# Mutating an antibody Fv against a CspA-family cold shock protein

The target was a CspA-family cold shock protein from the Rhizobium/Agrobacterium group.

Target sequence (residues unprefixed): MPSGRIIKWMTDRGFGFIQEDGERGNAGDFVHISAMPDTDAPRIGQRFDFDRVTGMDGRTKAVNVREVTTWGEAAYL

Starting Fv (heavy H: and light L:, each numbered sequentially): VH: QVQLVQSGAEVKKPGASVKVSCKASGYTSTNEYMNWVRQAPGQGLEWMGEISDYPDSRYYDEKFQGRVTMTRDTSISTAYMELSRLRSDDTAVYYCARTDFNGDPSIAYWGQGTTVTVSS VL: DIQMTQSPSFLSASVGDRVTITCRASQSVDDWLAWYQQKPEKAPKRLIYKASTLQSGVPSRFSGSGSGTEFTLTISSLQPEDFATYYCQQDDSDPYTFGQGTKLEIK

Co-folded model of the target and the binder:
Amino acid sequence: MPSGRIIKWMTDRGFGFIQEDGERGNAGDFVHISAMPDTDAPRIGQRFDFDRVTGMDGRTKAVNVREVTTWGEAAYL
Amino acid sequence: QVQLVQSGAEVKKPGASVKVSCKASGYTSTNEYMNWVRQAPGQGLEWMGEISDYPDSRYYDEKFQGRVTMTRDTSISTAYMELSRLRSDDTAVYYCARTDFNGDPSIAYWGQGTTVTVSS
Amino acid sequence: DIQMTQSPSFLSASVGDRVTITCRASQSVDDWLAWYQQKPEKAPKRLIYKASTLQSGVPSRFSGSGSGTEFTLTISSLQPEDFATYYCQQDDSDPYTFGQGTKLEIK
């Protein structure tokens, strides 16, 4: 399950790019705000877990974007 | 192999409207974001706006607000740009243009252009 | 709107020359910058995106560099087919804006 950071966000157009942890340079997946867990624009550098899908044209997208939570660590305590 | 084919040249009077079509063909999916860019004779490129089918939305540069309408007919893979209340300085080549969103929002594919001439 | 200014506006050069075209943004666009080539009566063609990534199928004599507010396009050894107008474009924020263009002519 990929995790990554928002590297670009076009607030008025409602999309951006999420880069998977460990990827370099220009490797980002398109993400639409409708796939985000919140209706507010994400911050650059904000981390999420997400699923990746590949369309018939070879284009990848991030879907089912979820906030990374630390409640599992708290429950541990 | 992706092709954007635009409608033919138009000659218009000031005050009229023009509607340019752009048909996508090839192995591309439905155009999620279609951009429109124009270029006046001897001038540079000017982005006009975009239409999206996910969600169904339009975003226009403020310069064209109230004069431009972007629409689509997904059943024939065609996008339209209509510019109203034409002025002589609207004389330009109008391009439809598509991003590939392969890690970057820049324009990857361009139509051949449609010349619109506005003269009295 | 982010203003994009290219330098020079016109450039005369010979086949084999090294050519450098500069693009300056009125505010930082990080590396969200593309370069396009346009020949007379043709649509623009993307050469470089994300400041330095070469579009597939574009010859390796083309390269891009820079970040923030200053960017360059370099042609390492000019070829006859490279005589065209070149545009930079920022895609950091709406609206997309283009430089005014650099016309590269044969000397």

All structures and binding effects described here were computed, and none was measured.

## 1. H:Y59D + H:T99I

H:Y59 lay in CDR-H2 and H:T99 in CDR-H3. Their contacts were unknown, since the starting Fv could not be placed reliably on the target. Computed binding went up, and this mutant became the reference.

H:I99 packed against target F15, while H:D59 only grazed D12. Isoleucine plausibly suited an exposed aromatic ring better than polar threonine, though the two mutations were not separated.

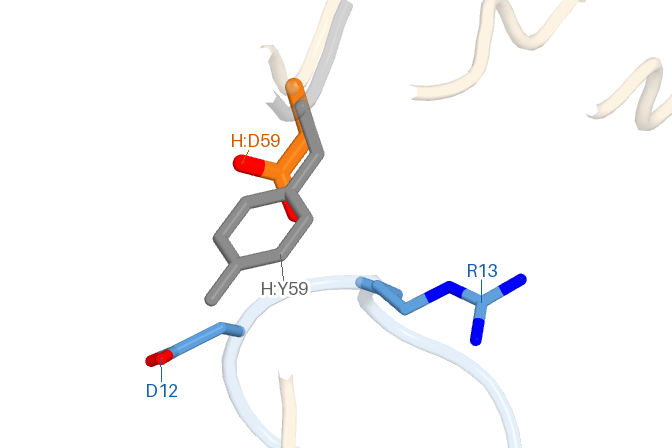
H:Y59D near D12 and R13, with the old side chain gray, the new one orange and target residues blue. Each close-up shows one of several predicted models, with close polar atoms joined by dashes; some don't hold up in repeat predictions, and the text doesn't count them.

## 2. H:Y33E + L:S93Y

In CDR-H1, H:Y33 lay against F15 and H32 and hydrogen-bonded to H32 and the R13 backbone. L:S93 in CDR-L3 had no consistent partner. The modelled interaction got weaker, so the reference stayed.

No dependable pose emerged. Glutamate probably made a poor substitute for a ring on this aromatic patch, but the bulkier L:Y93 may also have contributed.

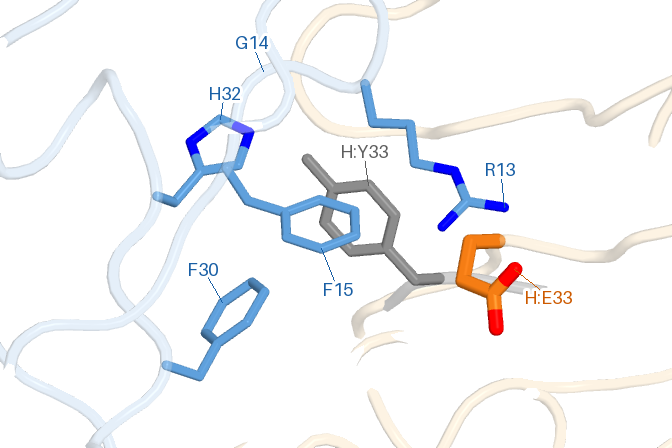
H:Y33E beside target R13, F15, F30 and H32.

## 3. H:Y33W + H:F101R

H:Y33 touched R13, F15 and H32, and H:F101 in CDR-H3 rested on F30. Replacing both was expected to hurt binding, and the pair was dropped.

The complex was too uncertain to assign contacts. Tryptophan might have crowded its site, or arginine might have spoiled the nonpolar contact with F30.

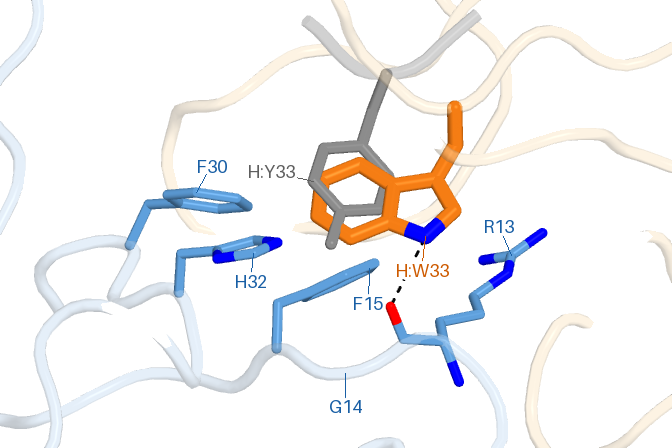
H:Y33W with target R13, F15, F30 and H32.

## 4. H:R98L

H:R98, at the base of CDR-H3, made no lasting contact with the target. Computed binding stayed about level, and the reference was retained.

Leucine found no partner either. The positive charge apparently mattered little in this background.

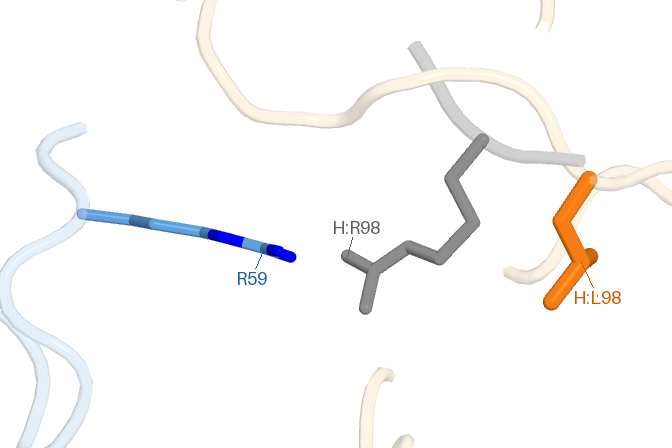
H:R98L near target R59.

## 5. H:Y33R

This mutation alone replaced the tyrosine that engaged F15, H32 and the R13 backbone. The modelled interaction got much weaker, and arginine was rejected.

The Fv no longer had a well-defined placement. A flexible cation probably could not reproduce the ring's packing, and it may have been repelled by R13.

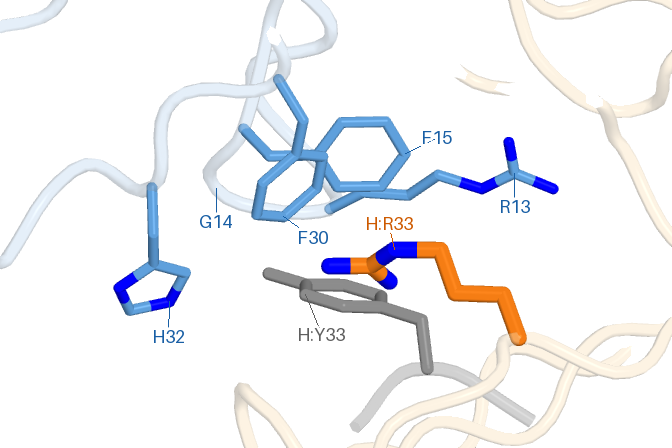
H:Y33R among target R13, F15, F30 and H32.

## 6. H:R98Y + H:F101Y

Of these CDR-H3 residues, H:R98 had no regular partner and H:F101 packed against F30. Computed binding went down, and neither tyrosine was kept.

The new contacts could not be established. Since position 98 had tolerated leucine, a poorly accommodated hydroxyl at 101 was one possible cause, although a ring at 98 could also have disturbed the loop.

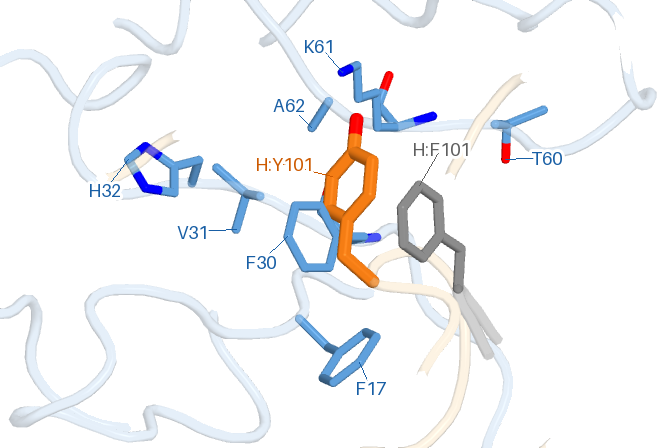
H:F101Y laid onto the reference pose, with target residues including F17, F30, H32 and K61.

## 7. H:Y27H + H:Y33W

Within CDR-H1, H:Y27 brushed M56, while H:Y33 engaged R13, F15 and H32. The combination was expected to hurt binding and was set aside.

The pose was unreliable. Both mutants containing H:W33 had now fared worse, suggesting that the larger ring fitted badly, though each carried a second mutation.

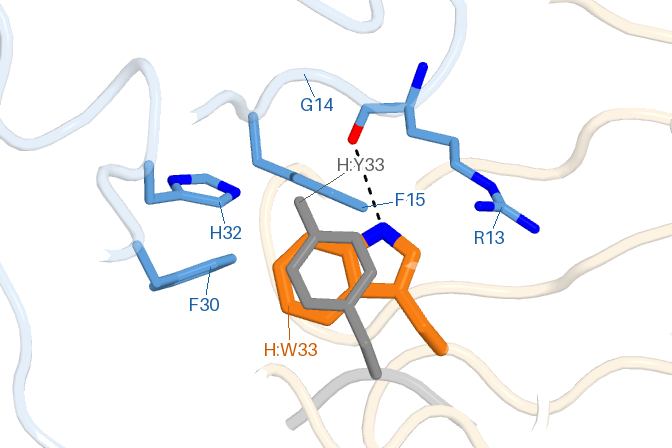
H:Y33W next to target R13, F15, F30 and H32.

## 8. H:D59Y + L:S93T

H:D59, which grazed D12, reverted to tyrosine, and L:S93, which had no steady partner, gained a methyl group. The modelled interaction got stronger, making this the new reference.

H:Y59 packed against R13, whereas L:T93 stayed out of regular contact. Elsewhere, H:E32 gained a salt bridge to target R59, and H:N102 a backbone hydrogen bond with G28. Tyrosine may have helped by supporting R13 and removing a negative charge near D12, but its share was not isolated.

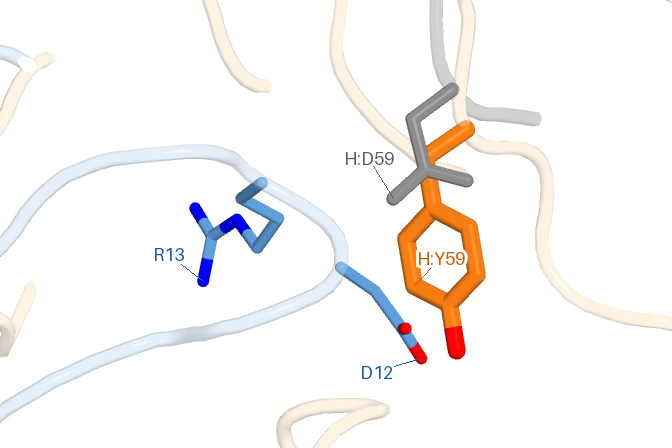
H:D59Y beside target D12 and R13.

## 9. L:D92Y

L:D92 in CDR-L3 held K8 through a salt bridge and a hydrogen bond from its own backbone. With tyrosine there, computed binding went down sharply, so aspartate stayed.

No trustworthy complex was obtained. The charge pair probably served as an anchor that a bulky neutral ring could not replace.

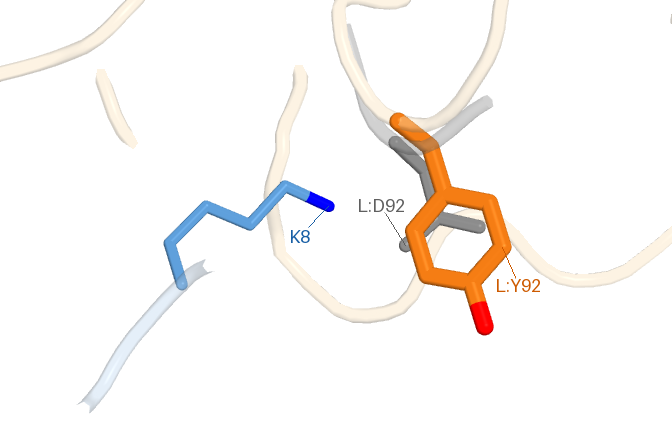
L:D92Y laid onto the reference pose, next to target K8.

## 10. L:T53Q

L:T53 in CDR-L2 hydrogen-bonded to N26 in a target loop. The modelled interaction got weaker, and the reference stood.

Glutamine made no consistent contact, and the pose shifted. H:Y59 gained a hydrogen bond to the D12 backbone, but the H:E32 salt bridge to R59, H:Y33 packing on F30 and the H:N35 bond to R13 disappeared. The threonine bond may have helped to hold this particular arrangement.

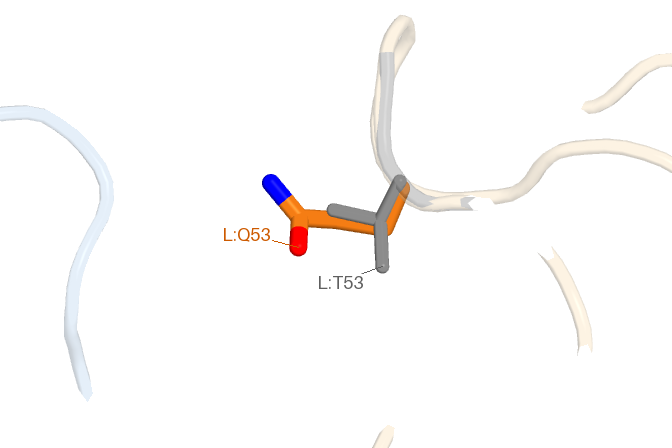
L:T53Q with the old binder laid onto the new pose, and no target residue close enough to draw.

## 11. H:Y33F + L:T53Q

H:Y33 now packed against R13, F15, F30 and H32, with hydrogen bonds to H32 and the R13 backbone. L:T53 bonded to N26. Together, the mutations were expected to hurt binding greatly, and both were discarded.

The mutant could not be positioned with confidence. The drop exceeded that for L:T53Q alone, suggesting that losing the tyrosine hydroxyl added a cost in this already weakened background.

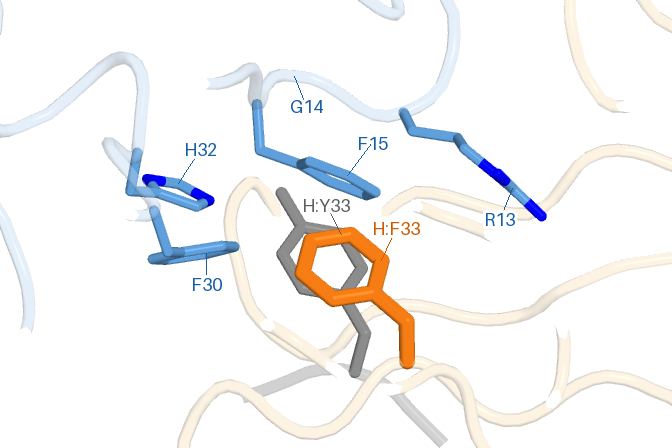
H:Y33F with target R13, F15, F30 and H32.

## 12. L:K50Y

L:K50 in CDR-L2 lay against N26 and hydrogen-bonded to it. Computed binding went down, leaving lysine in place.

Tyrosine packed against N26 and A27 and bonded to the N26 backbone, while H:N102 lost its backbone bond with G28. Accommodating the ring may have disturbed how this target loop met CDR-H3.

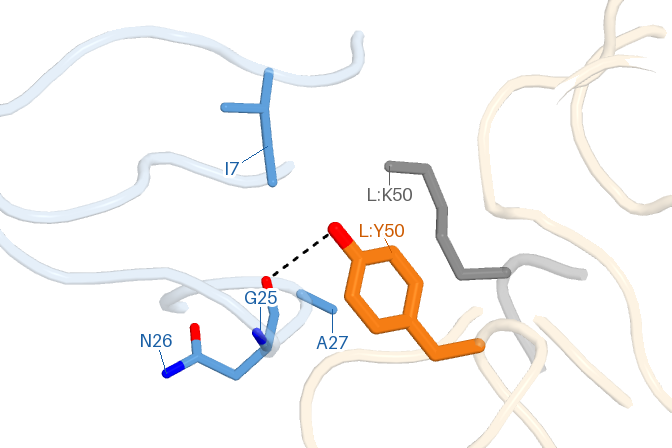
L:K50Y near target I7, G25, N26 and A27.

## 13. L:P95S

L:P95 in CDR-L3 had no persistent contact with the target. The modelled interaction got much stronger, and the mutant took over as the reference.

Serine had no direct partner either. However, neighbouring L:D94 gained packing on M10, and H:Y54 reached F30 and hydrogen-bonded to K61. The L:K50 hydrogen bond to N26 and the L:D94 salt bridge to R13 were lost. Removing proline's backbone constraint may have let the loop settle into a better overall fit.

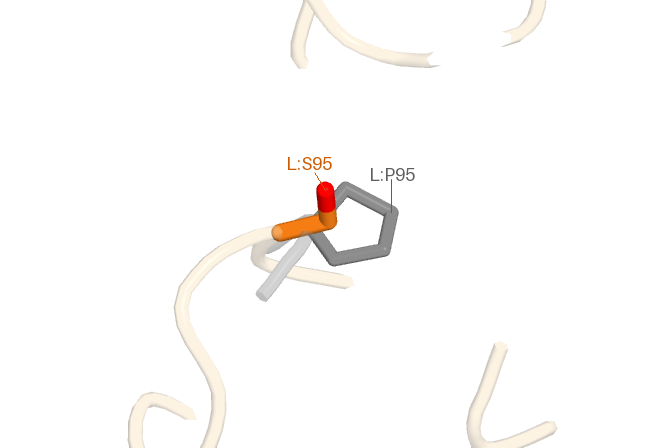
L:P95S, with no target residue near enough to show.

## 14. L:T53Q

In the new reference, L:T53 only skimmed N26. This time computed binding was essentially unchanged, and glutamine was not adopted.

L:Q53 packed against N26, while H:Y54 lost its contacts with F30 and K61. Unlike in mutant 10, there was no threonine hydrogen bond to lose, which may explain the milder result.

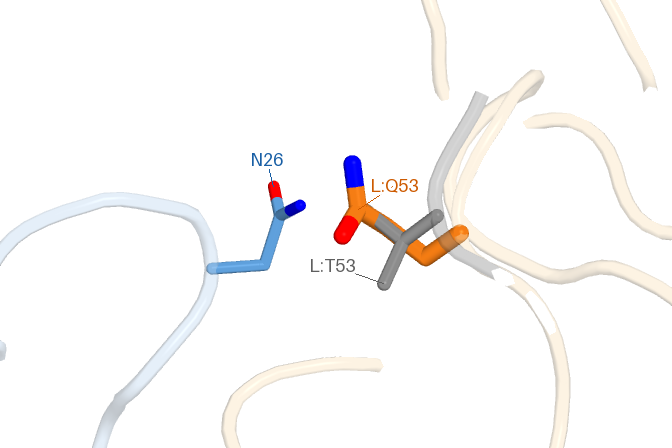
L:T53Q beside target N26.

## 15. H:F101S + H:P105I

In CDR-H3, H:F101 packed against F30 and R59, and H:P105 against K8, M10, F15 and F17. Computed binding went down steeply, and the reference was kept.

H:S101 still touched F30 but not R59, and H:I105 lost F15. H:N31 gained packing on K61, but the H:N35 bond to R13, H:E50 packing on R13 and H:Y54 packing on F30 vanished. Removing both rings probably changed how the loop covered the target's aromatic face, though either mutation could have dominated.

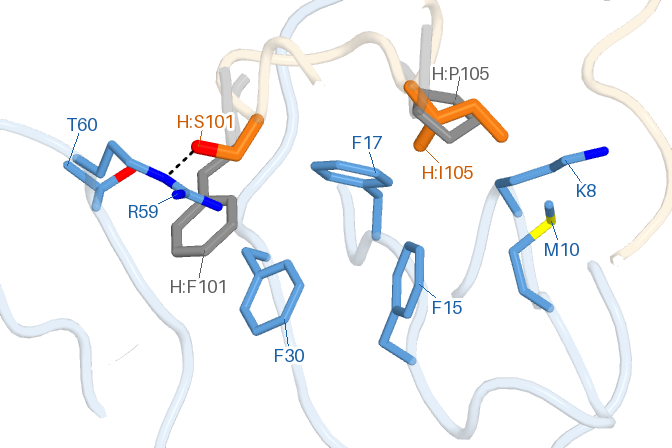
H:P105I and H:F101S with target residues including K8, M10, F15, F17, F30 and R59.

## 16. H:A108D

H:A108, near the end of CDR-H3, had no stable contact with the target. Aspartate was expected to help binding and was carried into the reference.

H:D108 had no target partner either. H:F101 gained a backbone-to-backbone hydrogen bond with F30, and H:R98 packed against R59, while H:Y54 left F30 and H:P105 left K8 and M10. The effect seemed indirect, perhaps through an adjustment at the base of the loop.

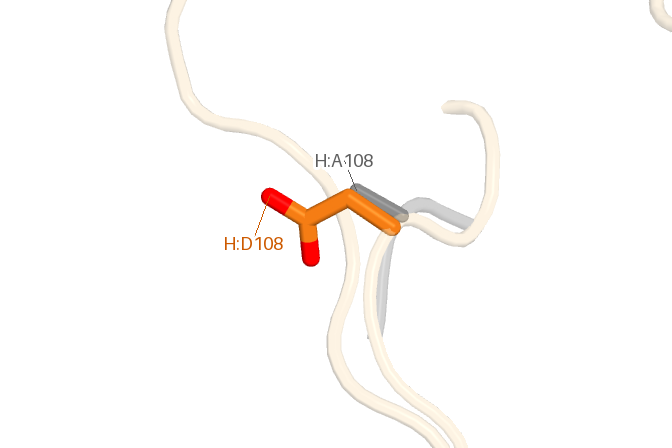
H:A108D, with no target residue within drawing range.

## 17. H:Y33F

Here H:Y33 packed against F15, F30 and H32 and hydrogen-bonded to the R13 backbone. The modelled interaction remained about as strong, and the reference kept its tyrosine.

Phenylalanine preserved the packing without the hydrogen bond, and H:Y27 lost its contact with M56. In this background, the ring appeared to matter more than its hydroxyl.

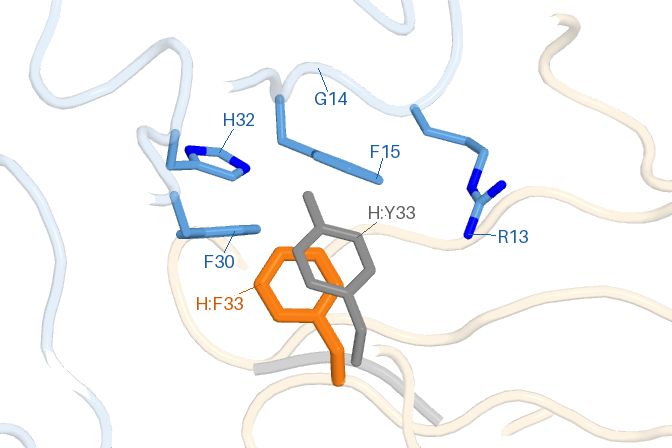
H:Y33F alongside target R13, F15, F30 and H32.

## 18. H:F101L + L:D94N

H:F101 packed against F30 and R59 and shared a backbone bond with F30. L:D94 in CDR-L3 lay against M10, D12 and R13 and hydrogen-bonded to the backbone of T11, D12 and R13, despite the nearby negative charge of D12. Computed binding went down markedly, and the mutant was dropped.

H:L101 retained only packing on F30, and L:N94 only packing on R13. H:N31 gained contacts with H32, and H:Y33 packing on R13, but H:Y27 left M56, H:Y33 left F30 and H:W47 left R13. Aspartate probably gripped the loop's backbone amides better than neutral asparagine, although the loss of the H:F101 ring could also have been responsible.

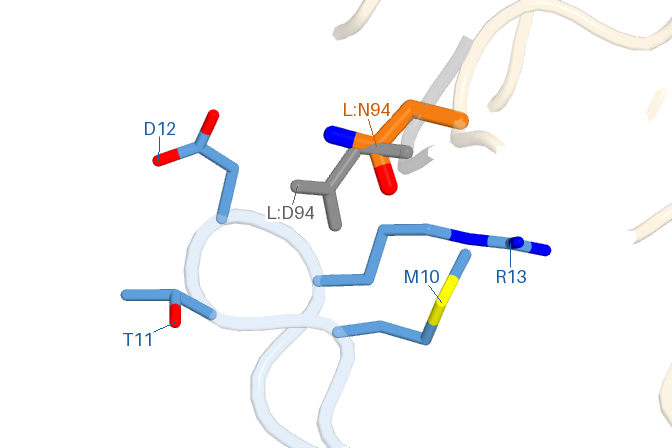
L:D94N near target M10, T11, D12 and R13.

## The best design

Mutant 16 was the best overall, with a confidently predicted interface and computed binding far above the start. It carried H:T99I + H:A108D + L:S93T + L:P95S, with H:Y59 restored. Of these mutated residues, only H:I99 consistently touched the target.

Its sequence: VH: QVQLVQSGAEVKKPGASVKVSCKASGYTSTNEYMNWVRQAPGQGLEWMGEISDYPDSRYYDEKFQGRVTMTRDTSISTAYMELSRLRSDDTAVYYCARIDFNGDPSIDYWGQGTTVTVSS VL: DIQMTQSPSFLSASVGDRVTITCRASQSVDDWLAWYQQKPEKAPKRLIYKASTLQSGVPSRFSGSGSGTEFTLTISSLQPEDFATYYCQQDDTDSYTFGQGTKLEIK

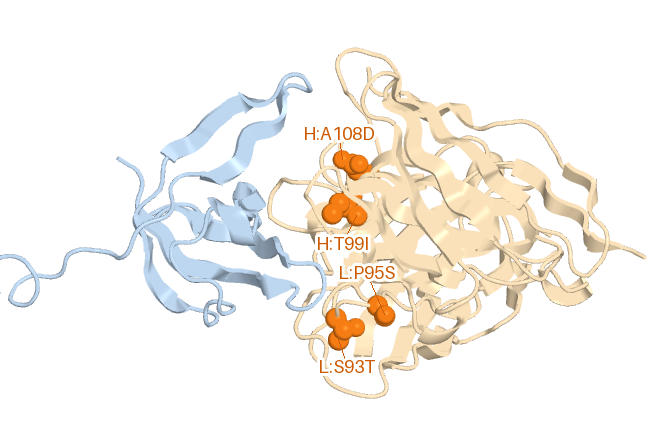
The whole final complex, with the target pale blue, the binder pale orange and side chains that differ from the start as orange spheres.

## What this target wanted from a binder

The predictions favored nonpolar cover for the strand residues F15, F17, F30 and H32. In the best design this came from a ring at H:33, isoleucine at H:99, phenylalanine at H:101 and proline at H:105, the last three tested only in combinations. Tyrosine and phenylalanine served about equally at H:33 in that background.

Around this patch, they favored specific polar partners: L:D92 for K8, L:D94 for the T11 to R13 backbone, and L:K50 and L:T53 for N26. Target R13 was held by a salt bridge from H:E50, hydrogen bonds from H:N35 and L:Y96, and the rings of H:W47 and H:Y59. Away from direct contact, serine at L:95 and aspartate at H:108 were preferred, probably for their effects on loop shape.

The predictions argued against a charged residue at H:33 and against tyrosine at L:92 or L:50. With less certainty, because the mutations came in pairs, they also disfavored tryptophan at H:33 and the replacements tried for H:F101, H:P105 and L:D94.